The surface this nanobody covered on its target, a bacterial VapC family toxin from a type II toxin-antitoxin system, was made mostly of helices and the short loops beside them, with a mix of hydrophobic, polar and positively charged side chains.

Target sequence: MKYLVDTNVCIFLMKNTYPAMTRRFLSMDPSDFYISSVTLYELEYGAEKSKWGERNRNNLMLFLSPFSIIPFDSNDAYYAGKIRNYLEEKGTLIGPYDIQIAAQGLARNMVVLTHNVDEFKRVPDLKTEDWVA

Starting nanobody: QVQLVESGGGLVQAGGSLRLSCAASGFTSSIFLMAWYRQAPGKEREWVAAIVVRTGSTRYADSVKGRFTISRDNAKNTVYLQMNSLKPEDTAVYYCNVEVLREGMEFDEYWGQGTQVTVSA

In silico complex, binder last:
Amino acid sequence: MKYLVDTNVCIFLMKNTYPAMTRRFLSMDPSDFYISSVTLYELEYGAEKSKWGERNRNNLMLFLSPFSIIPFDSNDAYYAGKIRNYLEEKGTLIGPYDIQIAAQGLARNMVVLTHNVDEFKRVPDLKTEDWVA
Amino acid sequence: QVQLVESGGGLVQAGGSLRLSCAASGFTSSIFLMAWYRQAPGKEREWVAAIVVRTGSTRYADSVKGRFTISRDNAKNTVYLQMNSLKPEDTAVYYCNVEVLREGMEFDEYWGQGTQVTVSA
Repeated sequence: MKYLVDTNVCIFLMKNTYPAMTRRFLSMDPSDFYISSVTLYELEYGAEKSKWGERNRNNLMLFLSPFSIIPFDSNDAYYAGKIRNYLEEKGTLIGPYDIQIAAQGLARNMVVLTHNVDEFKRVPDLKTEDWVA
Repeated sequence: QVQLVESGGGLVQAGGSLRLSCAASGFTSSIFLMAWYRQAPGKEREWVAAIVVRTGSTRYADSVKGRFTISRDNAKNTVYLQMNSLKPEDTAVYYCNVEVLREGMEFDEYWGQGTQVTVSA
């Protein structure tokens, strides 16, 4: 099973906010977990906004190193266009970064690991799990 | 109270080995990362090695790769630095560093008092 970890869950793991979720994550093979380049962008923005130095950024990269970071490529963009138009026509648009993560989840047949299930489940056929439960 | 206690420093001949340890206690928030830094006389403090507590991922400065190994005892909240093939240029005070990531992307860092490592030619 391949899991695409969203930005909030990534932060929860970094902080150990939910110890049960962290234990479940650590019991599994790290090769099953993926991080979107969109999530990496959001974390880099957070680091910049919090005025992190080179050391703190290097430590972030070390935390992320067991994950495979997947780029947002042209096939992901194809799925994102379809998702955005569908959600706009339904009047249920979600955030633009969530659309991109959802598109990667669909294009790559991954389960999106998120605590924001209500947003992601608006995307047809997207598999989601919430380990905070 | 938060405490970081280093031990294991000393005098060793070039080519020898030492094992440093740092015991962390008194933390109320989960530790994100533990690291070793060193400072030679008249130089800036420099990073040596780090380990992410949650994942066990490690990283090393180029100057120590292949010679030093950072590890952690899950049961004791203690980090170690195994230093092999020591060189006179490794002579420094070695400091333990802990990072705790708080709300948002804010963090605190904590430093130990340091332990002297001297490598004689």

Numbering runs sequentially along each chain, with no antibody scheme. Every structure and effect described here was predicted by computation at the interface, and none was measured. Each variant was built on the best design so far and compared with it.

The first variant, E99H+E103F, had lower predicted affinity. Both CDR3 glutamates had formed salt bridges, Glu99 with the target's Arg55 and Glu103 with its Lys15, and Glu99 had also hydrogen bonded to target Asn59. The variant could not be placed reliably, but removing two charge pairs was a plausible cost.

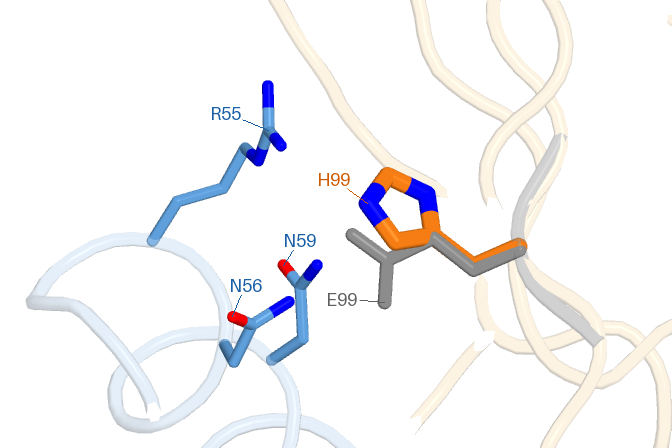
E99H laid onto the earlier design's pose near target Arg55, Asn56 and Asn59, with the old side chain gray, the new one orange and target residues blue. In every panel, a dashed line is a polar contact in that particular model; the discussion ignores those that don't recur across predictions.

With R102S+F107W, predicted affinity fell sharply. In CDR3, Arg102 had only grazed target Lys15, while Phe107 had rested on target Asn56. The larger tryptophan may have been hard to accommodate, though no dependable pose emerged to show it.

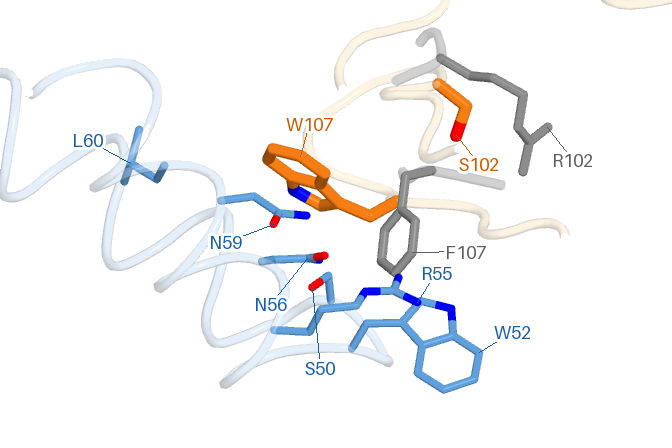
F107W and R102S, with target residues including Trp52, Arg55 and Asn56.

S57N+R102D left predicted affinity about unchanged. In CDR2, Asn57 kept the serine's hydrogen bond to target Ser65 and packed on target Pro66 instead of Leu62. Asp102, like the arginine, hardly reached the target's Lys15. Elsewhere, CDR2 gained hydrophobic contacts while binder Ser30 and Met105 lost contacts, perhaps an even trade. The starting design stayed in place.

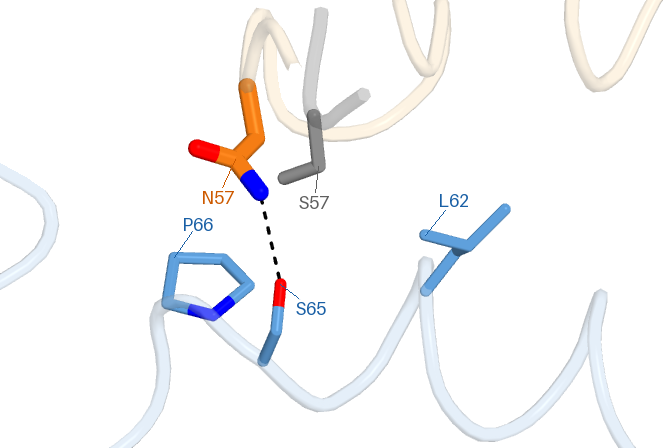
S57N beside target Leu62, Ser65 and Pro66.

Predicted affinity was lower for S30N+F107T. Ser30 in CDR1 had hydrogen bonded to target Asn16, and asparagine would present its polar group at a different distance. Threonine offered much less surface than Phe107 for covering target Asn56. Either might have mattered, and the binding mode was uncertain.

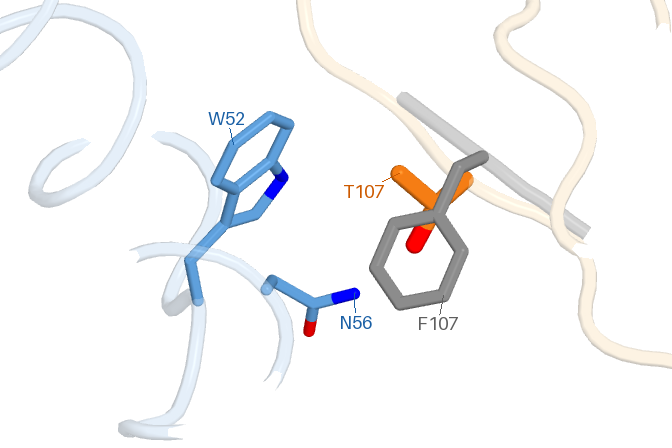
F107T with target Trp52 and Asn56.

F32V+M105I brought a large drop in predicted affinity. The CDR1 ring of Phe32 had touched target Met14, Asn59 and Phe63, a span valine would struggle to cover. Met105 in CDR3 had lain against target Gly46 and Ala47, whose small size could suit a slender, flexible partner. With no trustworthy pose, both explanations remained guesses.

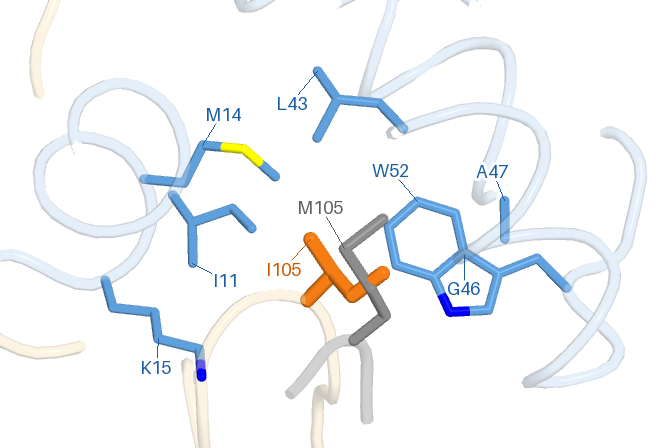
M105I laid onto the earlier design's pose, near target Leu43, Gly46, Ala47 and Trp52.

The variant S57Y+F107H came out lower in predicted affinity. Tyrosine put a large ring where a small serine had fitted against target Leu62 and Ser65, and histidine made the ring facing target Asn56 smaller and more polar. The modelled complex was too uncertain to supply new contacts.

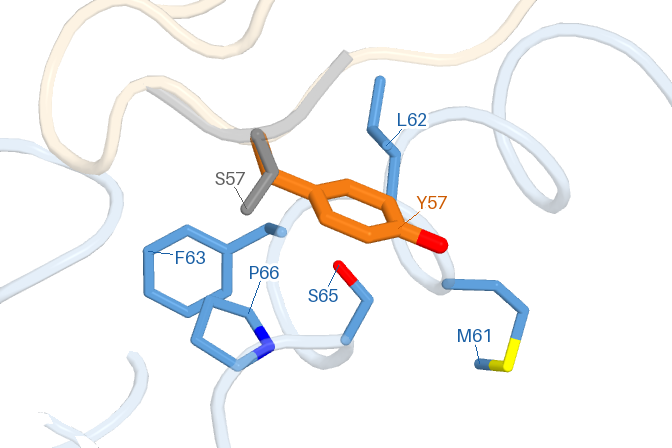
S57Y laid onto the earlier design's pose, near target Leu62, Ser65 and Pro66.

L33G+I51L also lowered predicted affinity. Leu33 in CDR1 had only brushed target Asn59 and Leu62, and Ile51 in CDR2 had no consistent target contact, so the interface offered little explanation. No pose was well supported, and the mutations may have disturbed the nanobody's own packing.

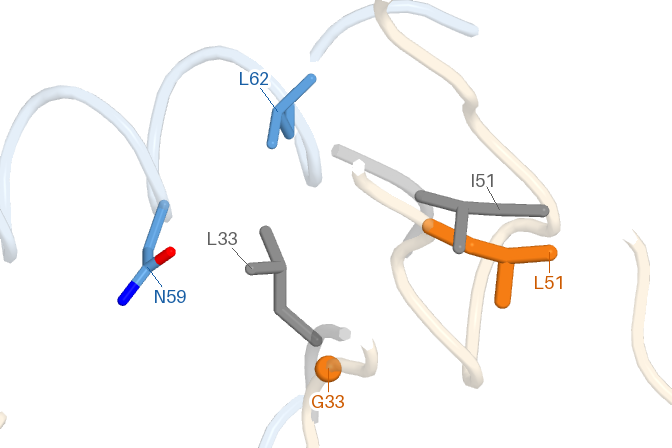
L33G and I51L, with target Asn59 and Leu62.

For S57T+M105L, predicted affinity went down. Threonine retained a hydroxyl that might have reached target Ser65, and leucine remained hydrophobic opposite target Gly46 and Ala47. Both added a branch, however, which could have altered the fit. The variant's position on the target was left unresolved.

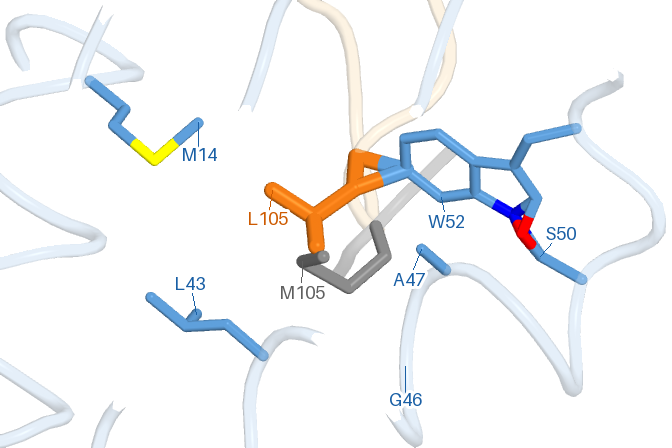
M105L with target residues including Leu43, Gly46, Ala47 and Trp52.

T55I+L101I gave much higher predicted affinity. In CDR2, Ile55 kept the threonine's contacts with target Phe63 and Pro66 and also reached target Leu26. Replacing a hydroxyl with hydrocarbon made chemical sense among these nonpolar residues. In CDR3, Ile101 packed on target Met14 and Lys15 just as leucine had, so any benefit there was subtler. The gain belonged to the pair, and both were carried forward in the new best design so far.

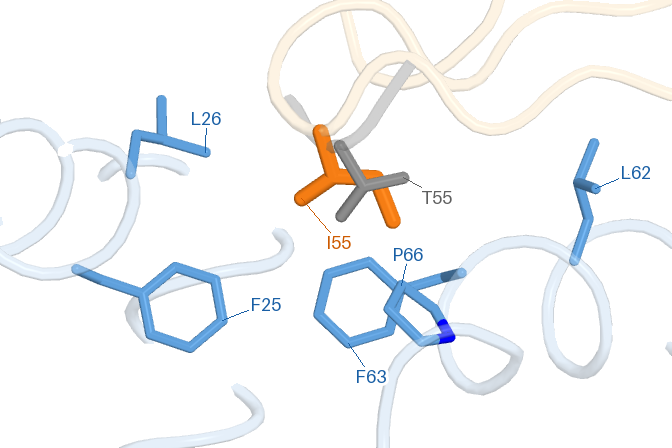
T55I among target Phe25, Leu26, Leu62, Phe63 and Pro66.

Predicted affinity declined with F32W+R102Q. Trp32 kept the phenylalanine's contacts with target Met14 and Phe63 and added target Asn59, while Gln102 stayed at the fringe of target Lys15. The binder gained some packing elsewhere but lost two hydrogen bonds, from Glu99 to target Asn56 and from the Met105 backbone to target Trp52. The bigger ring may have shifted the fit.

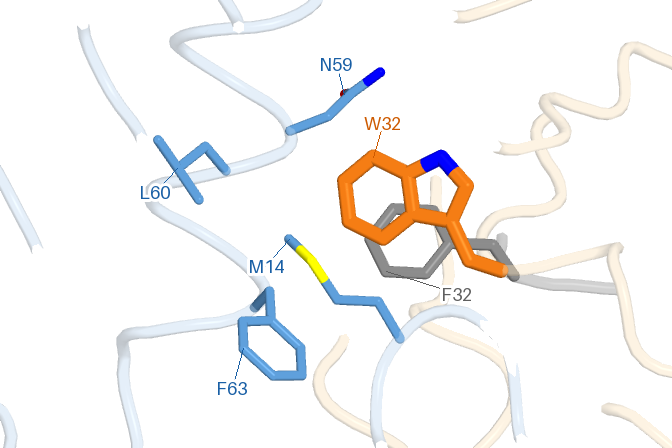
F32W with target Met14, Asn59, Leu60 and Phe63.

R54N+G104A resulted in lower predicted affinity. Arg54 in CDR2 had packed on target Asn16; asparagine kept that contact, reached target Thr22 and hydrogen bonded to the backbone of target Leu13 and Met14. In CDR3, Ala104 touched target Ile11 but lacked the glycine's backbone hydrogen bond to target Ser50. Binder Leu33, Tyr37 and Ser57 also lost packing. Possibly the loop needed glycine's flexibility, or the new polar contacts did not repay the cost of shedding water.

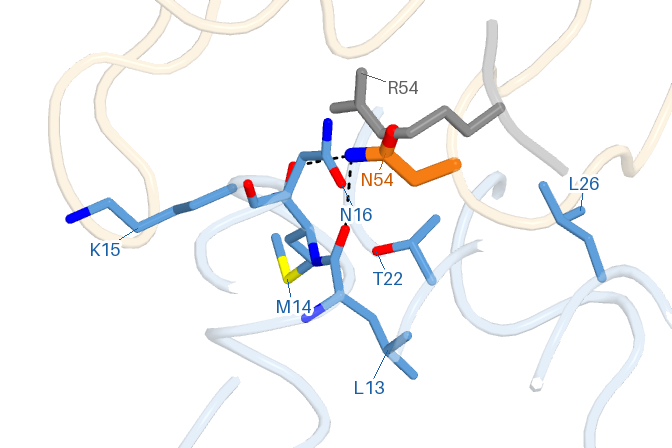
R54N with target residues including Leu13, Met14, Asn16 and Thr22.

S30I+M105L was far lower in predicted affinity. Isoleucine could not reproduce the hydrogen bond from Ser30 to target Asn16. By this stage Met105 nestled among target Met14, Leu43, Gly46 and Trp52, where branched leucine might have fitted less easily. No credible pose was available to separate the two effects.

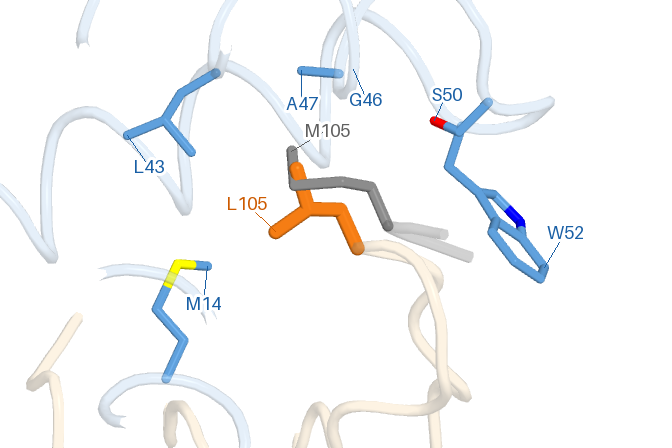
M105L with target residues including Met14, Leu43, Gly46 and Trp52.

A steep fall in predicted affinity followed L33A+R102Y. Leu33 now packed on target Asn59, which alanine might have been too short to reach, and tyrosine put a bulky ring where Arg102 had scarcely met target Lys15. The placement was unreliable, and these modest contacts did not account for so large a loss.

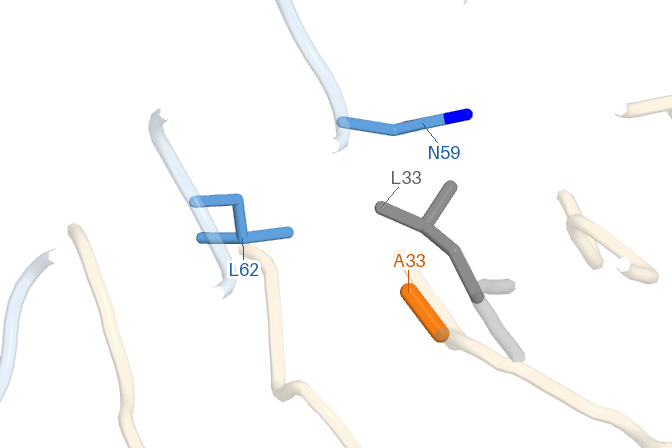
L33A with target Asn59 and Leu62.

R54L+E109D raised predicted affinity. Leu54 gave up the arginine's contact with target Asn16 and settled against target Leu13, Thr22 and Leu26. That largely nonpolar patch plausibly suited leucine better than either arginine or asparagine. In CDR3, the shorter Asp109 preserved the glutamate's salt bridge with target Arg55 and added packing on target Trp52. The same two hydrogen bonds lost with F32W+R102Q disappeared here too, so they were apparently dispensable. Both mutations were kept, making this the best design so far.

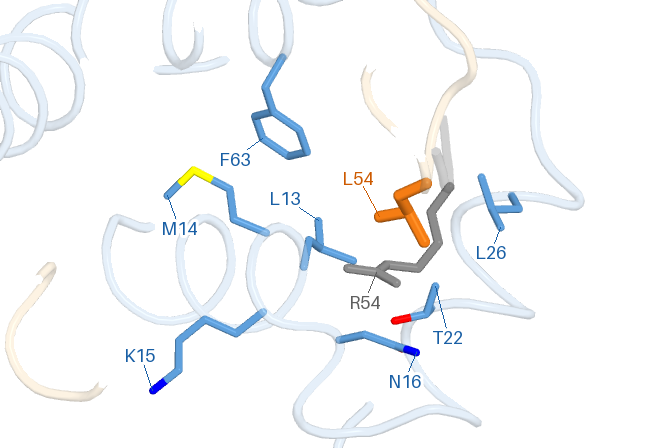
R54L with target residues including Leu13, Asn16, Thr22 and Leu26.

With I55L+I101L, predicted affinity was lower. Leu55 still touched target Phe63 and Pro66 and added target Phe67, while the restored Leu101 contacted target Met14 and Lys15 as before. Nearby, however, binder Leu54 lost target Leu13, and binder Ser57 lost its hydrogen bond to target Ser65. Since the swaps kept size and hydrophobicity, shape probably mattered at one or both positions.

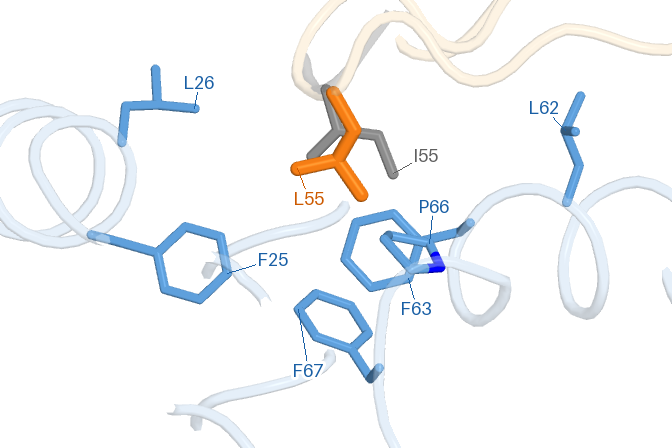
I55L with target residues including Leu26, Phe63, Pro66 and Phe67.

R59I+R102G cut predicted affinity heavily. Ile59 in CDR2 packed on target Leu62 as the arginine had, and Gly102 remained marginal to target Lys15, so the direct contacts explained little. Despite some gains elsewhere, binder Glu103 lost its salt bridge to target Lys15, and binder Leu54 and Met105 lost target Leu13 and Leu43, respectively. Glycine may have loosened CDR3.

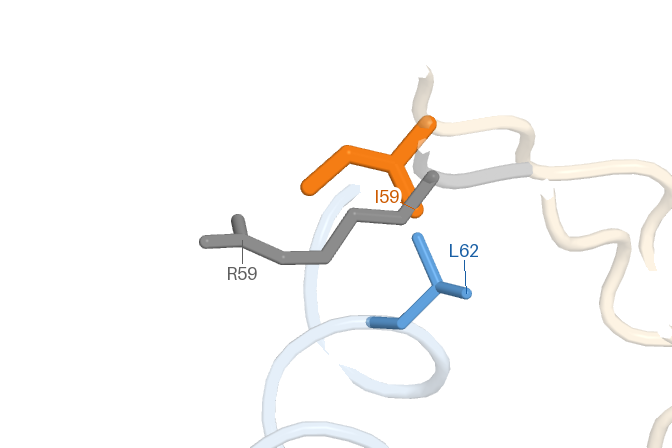
R59I beside target Leu62.

S57R+E99H produced much lower predicted affinity. Arg57 made only glancing contact with target Leu62, Ser65 and Pro66, without the serine's hydrogen bond, and binder Ile55 came away from target Phe63. His99 hydrogen bonded to target Trp52 and Asn59 and packed on target Asn56, but the salt bridge to target Arg55 was gone. The new contacts seemingly could not make up for the lost charge pair and CDR2 packing.

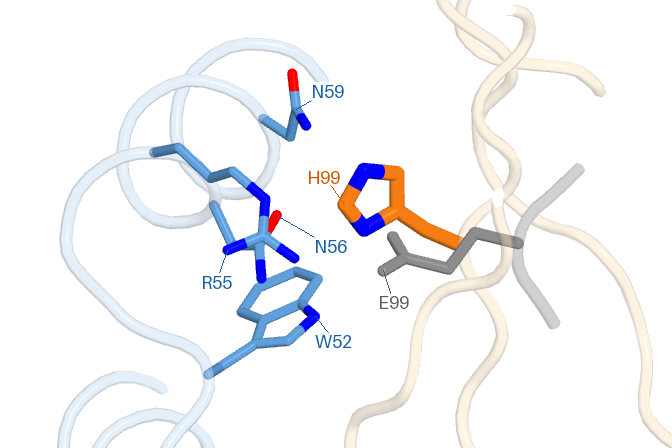
E99H with target Trp52, Arg55, Asn56 and Asn59.

The best design overall carried R54L+T55I+L101I+E109D. Its predicted affinity was much higher than the starting nanobody's, and its interface was modelled with confidence.

Final nanobody: QVQLVESGGGLVQAGGSLRLSCAASGFTSSIFLMAWYRQAPGKEREWVAAIVVLIGSTRYADSVKGRFTISRDNAKNTVYLQMNSLKPEDTAVYYCNVEVIREGMEFDDYWGQGTQVTVSA

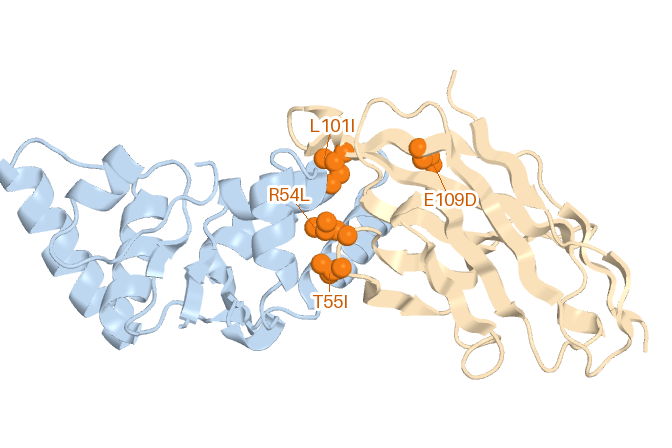
The whole final complex, with the target pale blue, the binder pale orange and side chains that differ from the start as orange spheres.

Taken together, the predictions favored well-shaped hydrophobic side chains over the target's nonpolar surface. Binder Leu54 covered target Leu13, Thr22 and Leu26, Ile55 covered Phe63 and Pro66, and Ile101 covered Met14 and Lys15. Binder Phe32 and Val52 also met target Phe63, while the unbranched Met105 fitted against target Ile11, Leu43 and Gly46. Binder Leu33 and Phe107 packed on target Asn59 and Asn56, respectively.

Opposite the target's positive charges, the predictions favored acids: binder Glu99 and Asp109 at Arg55, Glu103 at Lys15, and Asp108 at Lys51. Small polar residues suited binder positions 30 and 57, where serines hydrogen bonded to the target's Lys15 backbone and to Ser65.

The changes to avoid, by these predictions, were removing those salt bridges, putting a bulky residue at binder position 57, shrinking Leu33, replacing Met105 with a branched residue, and swapping out Phe32 or Phe107. Even the peripheral Arg102 was no safe place to mutate, since only the variant with aspartate held level. Because mutations always came in pairs, each of these preferences remains an inference.